The surface this nanobody covers is a patch of loops and adjoining structure on the LPS-assembly lipoprotein from Litoreibacter, where exposed backbone lies among nonpolar and charged side chains.

Target sequence: MSSFNRRFLLLALPALTACGFEPVYGTGGSAEGLRGQIIVDAPTTKNSFDLVARLEERLGRPQAPIYGMNVALTVEEKGLAISGSNDITRYNLLGTAVYVLRDLATDQQVYKGTVNTFTAYSASVQPVSTLAAERDAQLRLMTALADKITSDLLINSGEF

Starting nanobody: QVQLVESGGALVQPGGSLRLSCAASGFTFSTIAERWYRQAPGKEREWVATILVGIGRTAYEDSVKGRFTISRDDARNTVYLQMNSLKPEDTAVYYCAKLDSWSGSYRAFDSWGQGTQVTVSS

The two are predicted to dock like this:
């Protein structure tokens, strides 16, 4: 924003006519071009519900969608022996989402992507505290996966 | 769930025209798309045409493109398939389907109506 203001101070530049051009972010369209355009398959689990909720937050609720998305979600928990007492004190949650985008008009697959990431949580000897930490880590994982799907869609939107 | 009733099927000669109708009744949620499918005896059901609700974008299977036109009457909650230049290979039972935001999946149709028989023969 500040660099754009410096360019306006030069006043004599034909760049003022560039106000008639919208920048194109390698996608054949802007991020706003995808907003509201994708309906995600109905979730059946808590994790998929959280994933879909975040996707709708980022991509907008579909009002007149042209694409449908299905997501196959995998979560693997791995315990780490960190303490000298051989107690597991940390867990990694590894998430993978394979998603398929279909043109709703033709019912043909137009894109397939895969994203993965992880979160971690600390275990304690108190079961209630560990359950709360694990639930929080699962939600953070779903949020991160949804954000990665969103970024992947924006980067590759020229392919669909 | 929405109940769909197809009508307008008939016996016609090659080169003839028909207009199919699909009336929806019952409780509905937001409709995303309306589609026509067809199934010839001994064959799998195949997609024919789609109209996306809202923006009105249409798409057609290659063998019917230029001959068939899908349209929608929002006031009557009815979708139509205008079929021109009919050929013997268009002989099939024709089904309509709705894709709703609450039907569980944008790709899934849980039930099919009786359909309407189109027969193209001399």
């Amino acid at each position: 924003m500040s660099s754009f203001n410096r360019r306006f101070l030069l006043l004599a530049l034909p760049a003022l006519t560039a106000c008639g051009f919208e920048p194109v972010y390698g996608t054949g369209g802007s991020a706003e071009g995808l907003r509201g355009q994708i309906i995600v398959d109905a979730p059946t689990t808590k994790n998929s519900f959280d994933l879909v909720a975040r996707l709708e937050e980022r991509l907008g609720r579909p009002q007149a969608p042209i694409y449908g998305m299905n997501v196959a979600l995998t979560v693997e928990e791995k315990g780490l022996a960190i303490s000298g007492s051989n107690d597991i004190t940390r867990y990694n949650l590894l998430g993978t989402a394979v998603y398929v985008l279909r043109d709703l008009a033709t019912d043909q697959q137009v894109y397939k992507g895969t994203v993965n990431t992880f979160t971690a949580y600390s275990a304690s000897v108190q079961p209630v505290s560990t359950l709360a930490a694990e639930r929080d880590a699962q939600l953070r994982l779903m949020t991160a996966l949804a954000d990665k799907i969103t970024s992947d869609l924006l980067i590759n939107s020229g392919e669909f | 769930q929405v109940q769909l009733v197809e009508s307008g099927g008939a016996l016609v000669q090659p080169g003839g025209s028909l207009r199919l109708s699909c009336a929806a009744s019952g409780f509905t949620f937001s409709t995303i798309a309306e589609r026509w499918y067809r199934q010839a005896p001994g064959k799998e059901r195949e997609w024919v045409a789609t109209i996306l609700v809202g923006i009105g974008r249409t798409a057609y299977e290659d063998s019917v493109k230029g001959r068939f036109t899908i349209s929608r009457d929002d006031a009557r909650n009815t979708v139509y398939l205008q079929m021109n230049s009919l050929k013997p290979e268009d002989t099939a039972v024709y089904y309509c389907a709705k894709l709703d935001s609450w039907s569980g999946s944008y790709r899934a149709f849980d039930s099919w109506g009786q359909g309407t028989q189109v027969t193209v023969s001399s």

All structures and binding effects here are model predictions, and experiments might show something different. Numbering runs sequentially along each chain, without an antibody scheme. Each design makes substitutions in the running best binder, within its three binding loops, CDR1 to CDR3.

## Design 1: All three loops

What happens with Ser30 to Gln, Gly54 to Arg and Arg107 to Gly? Only Arg107 has steady contacts beforehand, forming a salt bridge with target Asp41 and resting against Asn70 and the similarly charged Arg102.

Prediction: The modelled interface improves, and all three substitutions carry forward. The binder shifts, Arg54 hydrogen-bonds to the target's Gln63 backbone and touches Ala64, and Gly107 grazes target Val40 to Ala42. New contacts and reduced repulsion could both contribute.

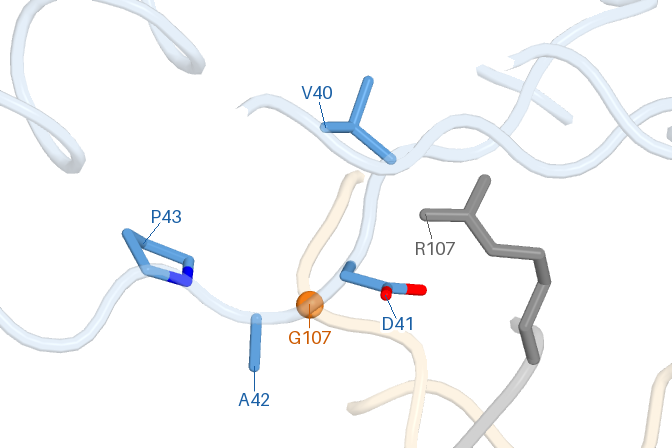
Arg107 to Gly near target Val40 to Pro43, with the old binder overlaid on the new pose, the old side chain gray, the new residue orange and the target blue. Dashes in these pictures mark polar contacts in a single prediction; the text follows the consensus of the predictions, so the two can differ.

## Design 2: CDR1 and CDR2

Binder Ile32 touches target Ile39 and Pro65, Thr50 hydrogen-bonds to the Ala105 backbone, and Ile55 meets Ala64. How do Ile32 to Arg, Thr50 to Phe and Ile55 to Met fare?

Prediction: The calculation strongly disfavors them. In a shifted pose, Phe50 meets target Leu104 and Ala105 and Met55 meets Ala64 and Pro65, but Arg32 has no steady partner. Losing Ile32's packing or Thr50's hydrogen bond may be responsible.

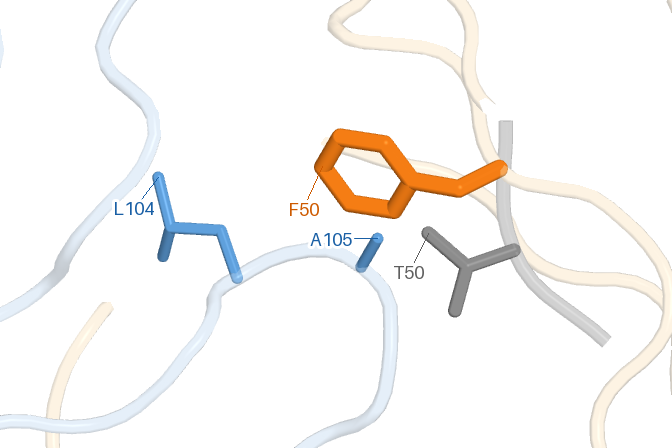
Thr50 to Phe beside target Leu104 and Ala105.

## Design 3: Position 52

In CDR2, Leu52 lies against target Leu104 and Ala105. What does Leu52 to His do?

Prediction: The design is far inferior by the score, and the binder cannot be placed reliably. A polar ring probably suits this nonpolar patch less well than leucine does.

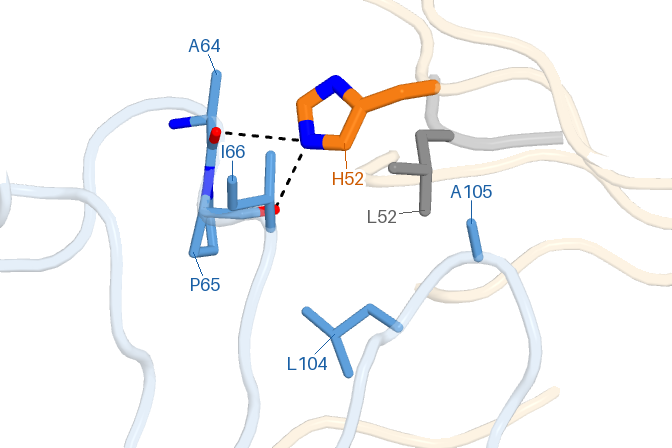
Leu52 to His near target Ile66, Leu104 and Ala105.

## Design 4: A leucine and two serines

What about Leu52 to Tyr, Ser101 to Val and Ser103 to Asp? Leu52 touches target Leu104 and Ala105, while in CDR3 Ser101 grazes Ile39 and Ser103 has no steady partner.

Prediction: The modelled interface deteriorates sharply, leaving no trustworthy pose. Position 52 may tolerate rings poorly, though either serine substitution could share the blame.

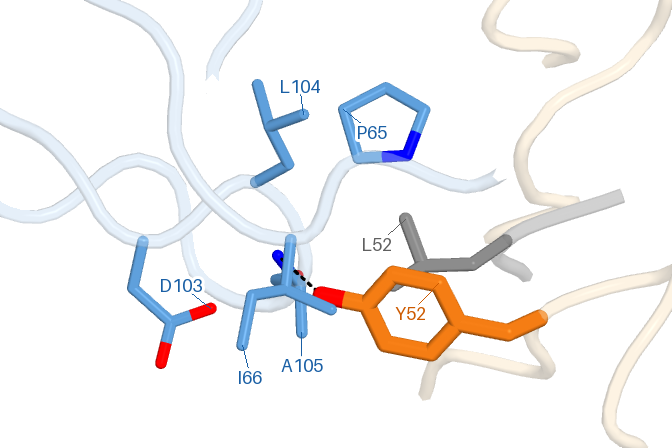
Leu52 to Tyr near target Ile66, Leu104 and Ala105.

## Design 5: Position 104

The binder's Gly104, in CDR3, only brushes target Arg61. How does Gly104 to Asp compare?

Prediction: It is disfavored by the calculation. Asp104 finds no lasting contact, and binder Ala59 leaves target Ala105. The loop may need glycine's flexibility here.

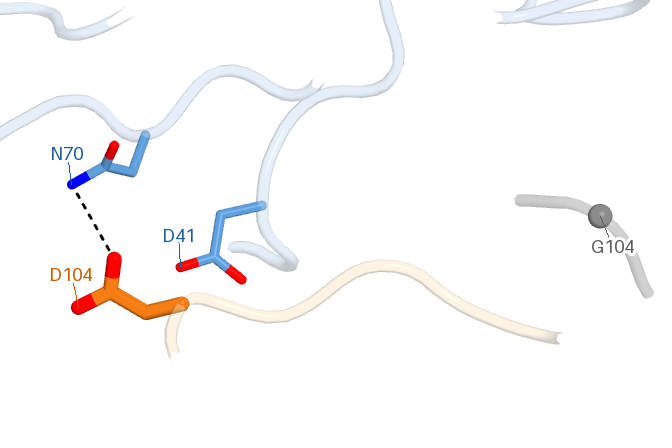
Gly104 to Asp near target Asp41 and Asn70, with the old binder overlaid.

## Design 6: CDR1 and CDR3

Binder Ile32 touches target Ile39 and Pro65, and Arg35 hydrogen-bonds to the Leu104 backbone. Binder Ala108 touches Ile39 and pairs backbones with Val40 and Ala42. What follows from Ile32 to Trp, Arg35 to Met and Ala108 to Met?

Prediction: By the score, this is far inferior, and no dependable pose emerges. Larger side chains may crowd target Ile39, and methionine cannot replace arginine's hydrogen bond.

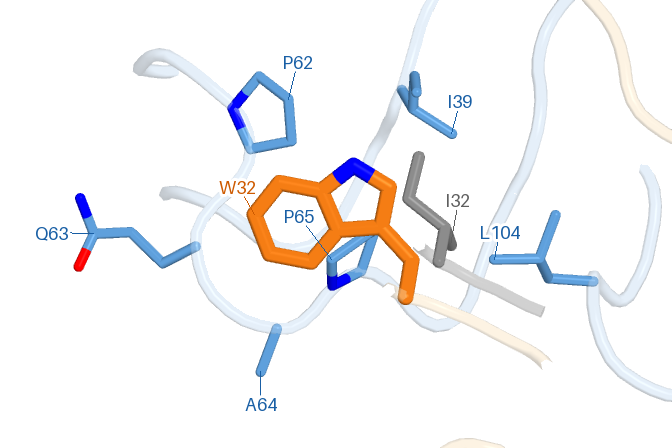
Ile32 to Trp near target Ile39 and Pro65.

## Design 7: Position 106

In CDR3, Tyr106 leans on target Phe49. What comes of Tyr106 to Pro?

Prediction: The calculation favors it, making this the running best. Pro106 nestles against target Pro43 and the helix residues Phe49 and Val52. The backbones of binder Ser105 and Gly107 gain hydrogen bonds to target Arg61 and Glu56, respectively. Proline's compact ring probably fits this nonpolar surface while holding its neighbors in position.

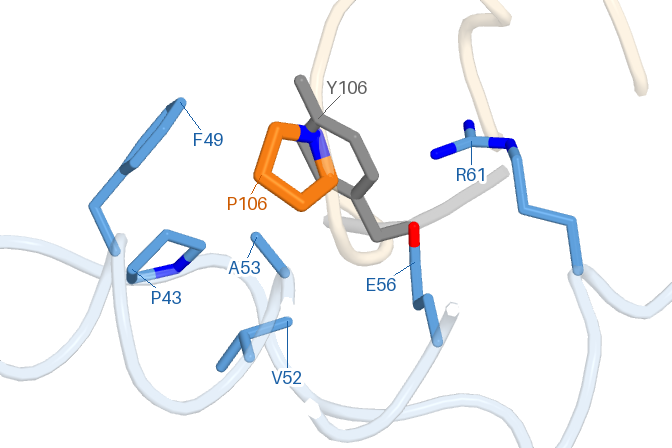
Tyr106 to Pro beside target Pro43, Phe49 and Val52.

## Design 8: Position 108

Binder Ala108 touches target Ile39 and pairs backbones with Val40 and Ala42. What is the effect of Ala108 to Tyr?

Prediction: The modelled interface deteriorates. The binder moves, Tyr108 has no steady contact, and Ser105 loses its bond to target Arg61. A large ring probably cannot fit where the backbones approach so closely.

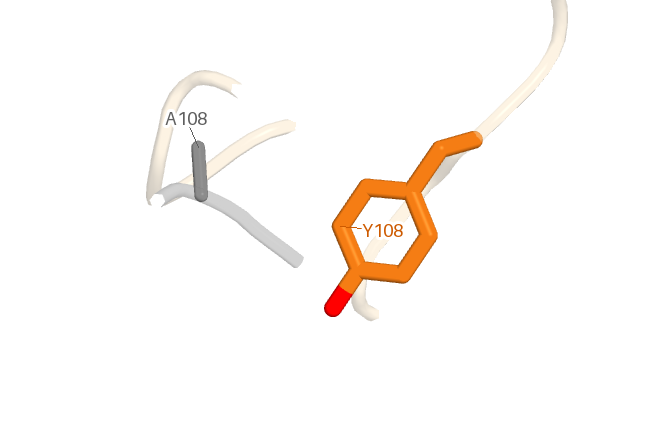
Ala108 to Tyr, with the old binder overlaid and no target residue close enough to draw.

## Design 9: Position 101

How does Ser101 to Arg fare, given that this CDR3 serine only skims target Arg61?

Prediction: It is inferior by the score. Arg101 finds no steady partner, and the repositioned CDR3 loses hydrogen bonds to target Arg61 and Glu56. Repulsion between the two arginines is one possible cause.

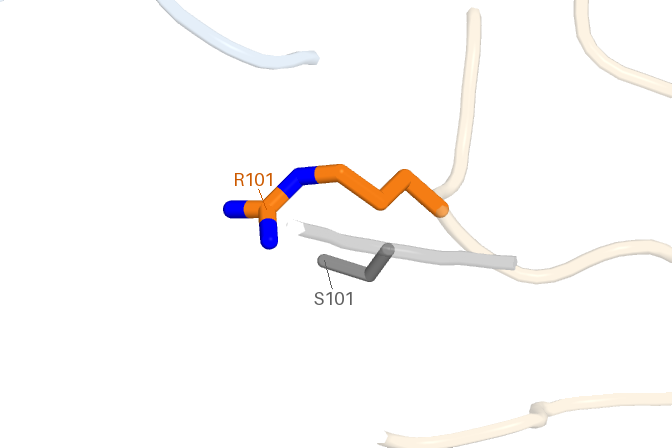
Ser101 to Arg, with the old binder overlaid and no target residue within drawing range.

## Design 10: Position 103

Binder Ser103 also lies at the edge of target Arg61. What does Ser103 to Asp do on its own?

Prediction: The substitution is strongly disfavored by the calculation. The pose changes, leaving Asp103 grazing target Asp41, another acid, and binder Ser105 without its bond to Arg61. A nearby opposite charge evidently does not guarantee a salt bridge.

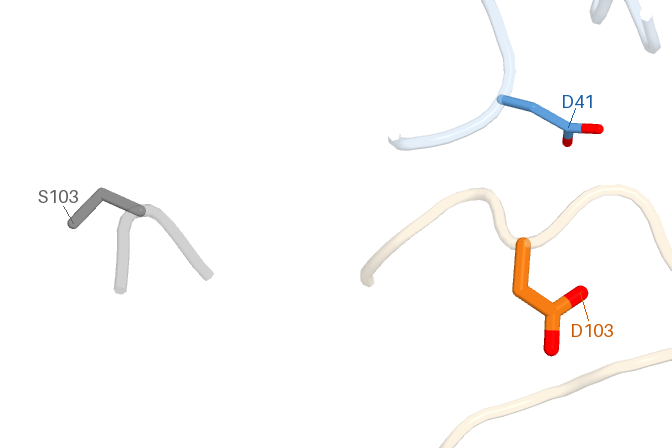
Ser103 to Asp near target Asp41, with the old binder overlaid.

## Design 11: Positions 35 and 102

Binder Arg35 hydrogen-bonds to the target's Leu104 backbone, near target Arg102. The backbone of binder Trp102 bonds to target Arg61. What happens with Arg35 to Lys and Trp102 to Tyr?

Prediction: The pair is superior by the score and joins the running best. Both bonds persist, Lys35 adds a salt bridge to target Asp107, and binder Gln30 bonds to the Gln63 backbone. The salt bridge is a plausible reason, although neither substitution is tested alone.

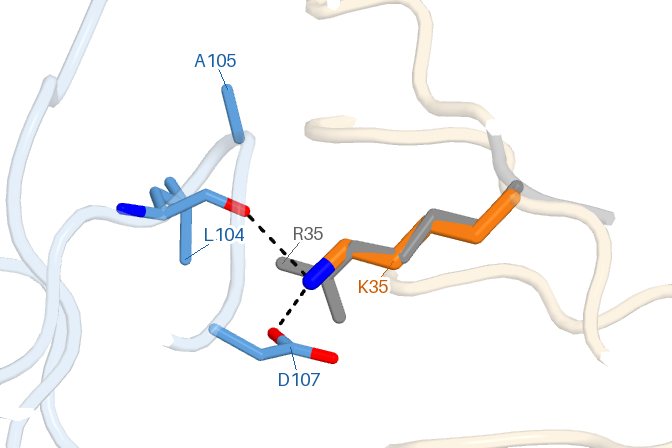
Arg35 to Lys beside target Leu104, Ala105 and Asp107.

## Design 12: Three starting residues

Binder Lys35 bonds to target Leu104 and Asp107, Arg54 touches Gln63 and Ala64, and Pro106 sits against Pro43 and the helix. What do Lys35 to Arg, Arg54 to Gly and Pro106 to Tyr bring?

Prediction: The modelled interface deteriorates greatly. In a shifted pose, Arg35 keeps the backbone bond without the salt bridge, Gly54 only grazes Ala64, and Tyr106 moves to target Asp41 and Arg102. The losses probably add up.

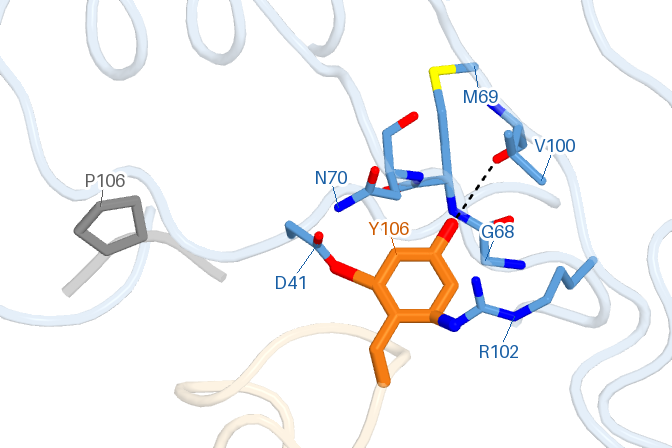
Pro106 to Tyr near target Asp41 and Arg102, with the old binder overlaid.

## Design 13: Small polar side chains

What about Ile32 to Asn, Tyr102 to Ser and Pro106 to Thr? The outgoing residues contact the target's Pro65, Arg61 and helix patch, respectively.

Prediction: The calculation heavily disfavors this combination. The binder shifts, and although Asn32 still meets target Pro65, Ser102 disengages and Thr106 merely brushes Asp41 and Leu104. Leaving the helix is a likely cost, though no single substitution can be blamed.

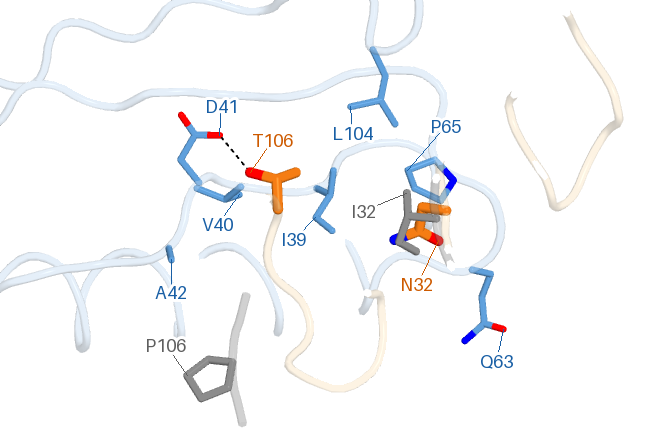
Pro106 to Thr and Ile32 to Asn near target Asp41, Pro65 and Leu104, with the old binder overlaid.

## Design 14: One methyl group

Binder Ala108 rests on target Ile39 while hydrogen-bonding to Val40 and Ala42. What does Ala108 to Gly change?

Prediction: The modelled interface improves, and Gly108 carries forward. Both backbone bonds survive, binder Ile32 and Leu99 now meet target Ile39, and Arg54 bonds to the Gln63 backbone. Removing the methyl group may let the surfaces settle closer together.

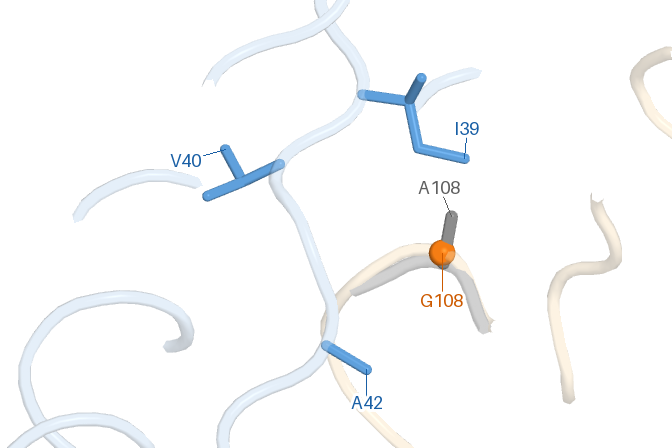
Ala108 to Gly beside target Ile39, Val40 and Ala42.

## Design 15: A charge at 106

Binder Pro106 contacts target Pro43, Phe49, Val52 and Ala53. How does Pro106 to Glu compare?

Prediction: It is far inferior by the score. Glu106 makes only glancing contacts, including one with target Glu56. A flexible acid probably suits neither the nonpolar patch nor its acidic neighbor.

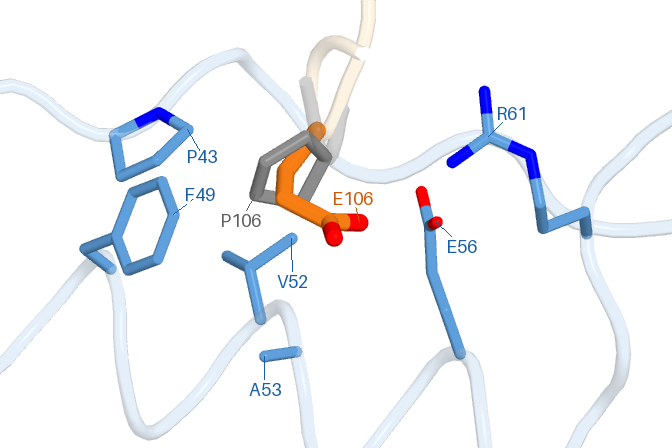
Pro106 to Glu near target Phe49, Val52 and Glu56.

## Design 16: Positions 99 and 107

In CDR3, Leu99 touches target Ile39 and Leu104, and the Gly107 backbone bonds to target Glu56. What results from Leu99 to Gly and Gly107 to Pro?

Prediction: The modelled interface deteriorates severely. The binder moves, and neither new residue holds a contact. Both could matter, since glycine has no side chain to bury and proline has no backbone NH to donate.

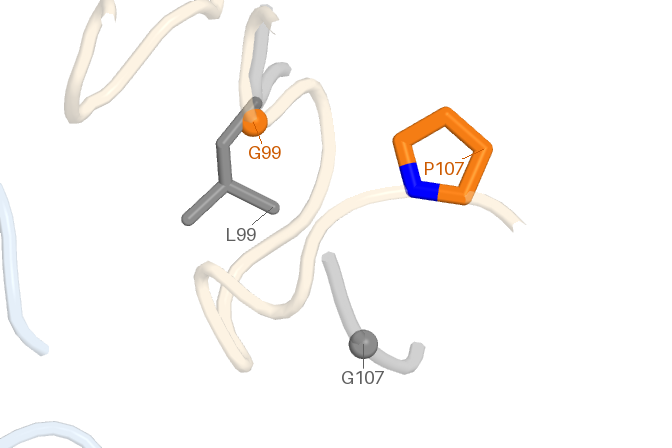
Gly107 to Pro and Leu99 to Gly, with the old binder overlaid and no target residue near enough to show.

## Design 17: Positions 30, 108 and 109

Binder Gln30 bonds to the target's Gln63 backbone, Gly108 pairs with Val40 and Ala42, and Phe109 covers Ala42. How do Gln30 to Asn, Gly108 to Val and Phe109 to Asn fare?

Prediction: They are strongly disfavored by the calculation. All three positions disengage as the pose changes. Branched valine may obstruct backbone pairing, while the asparagines may lack the reach or nonpolar surface of their predecessors.

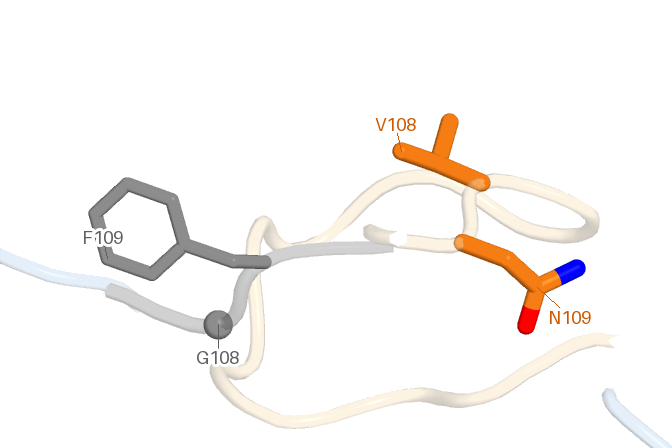
Gly108 to Val and Phe109 to Asn, with the old binder overlaid and no target residue in drawing range.

## Design 18: Across CDR2

What follows from Thr50 to Ile, Arg54 to Phe and Ile55 to Val? Thr50 and Arg54 hydrogen-bond to the target backbone at Ala105 and Gln63, while Ile55 skims Ala64 and Ile66.

Prediction: By the score, the result is much inferior. In a shifted pose, Ile50 and Phe54 still touch target Ala105 and Ala64, but Val55 has no steady partner and Lys35 loses its salt bridge. Nonpolar side chains cannot supply the two hydrogen bonds, which probably contributes.

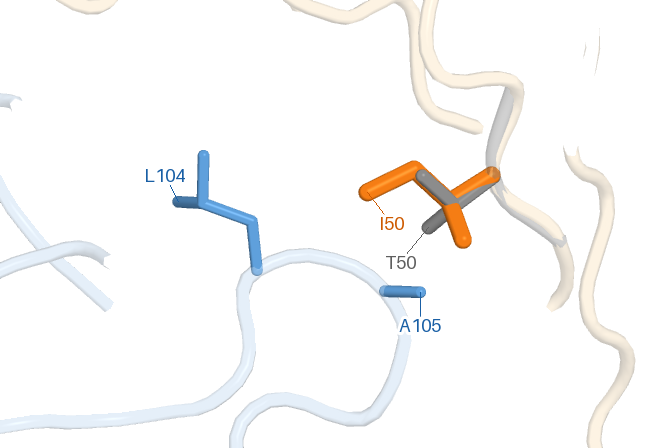
Thr50 to Ile beside target Leu104 and Ala105, with the old binder overlaid.

## What this target wants

Design 14 is the overall best, far superior to the start by the score and with a confidently predicted interface. It carries Ser30 to Gln, Arg35 to Lys, Gly54 to Arg, Trp102 to Tyr, Tyr106 to Pro, Arg107 to Gly and Ala108 to Gly.

Final nanobody: QVQLVESGGALVQPGGSLRLSCAASGFTFQTIAEKWYRQAPGKEREWVATILVRIGRTAYEDSVKGRFTISRDDARNTVYLQMNSLKPEDTAVYYCAKLDSYSGSPGGFDSWGQGTQVTVSS

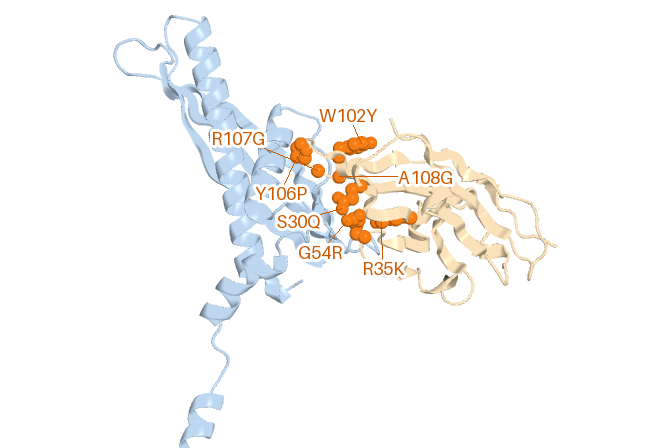
The final complex, with the target pale blue, the binder pale orange and side chains that differ from the start as orange spheres.

The predictions favor a CDR3 that brings its backbone close to the target. Single substitutions give the clearest support to proline at 106, against the target's nonpolar helix face, and glycine at 108, paired with target Val40 and Ala42. The binder's backbone at 102, 105 and 107 adds hydrogen bonds to target Arg61 and Glu56.

Around that loop, the favored design keeps aliphatic Ile32, Leu52 and Leu99 over target Ile39, Pro65, Leu104 and Ala105. Binder Gln30, Lys35, Thr50 and Arg54 offer hydrogen bonds to exposed target backbone, while Lys35 and Arg57 pair with target Asp107 and Asp103. Most of these roles are less certain, resting on contacts or combined substitutions.

The predictions argue against bulk at binder position 108, rings at 52, acids at 103, 104 or 106, arginine at 101, and trading CDR2's hydrogen-bond donors for nonpolar side chains.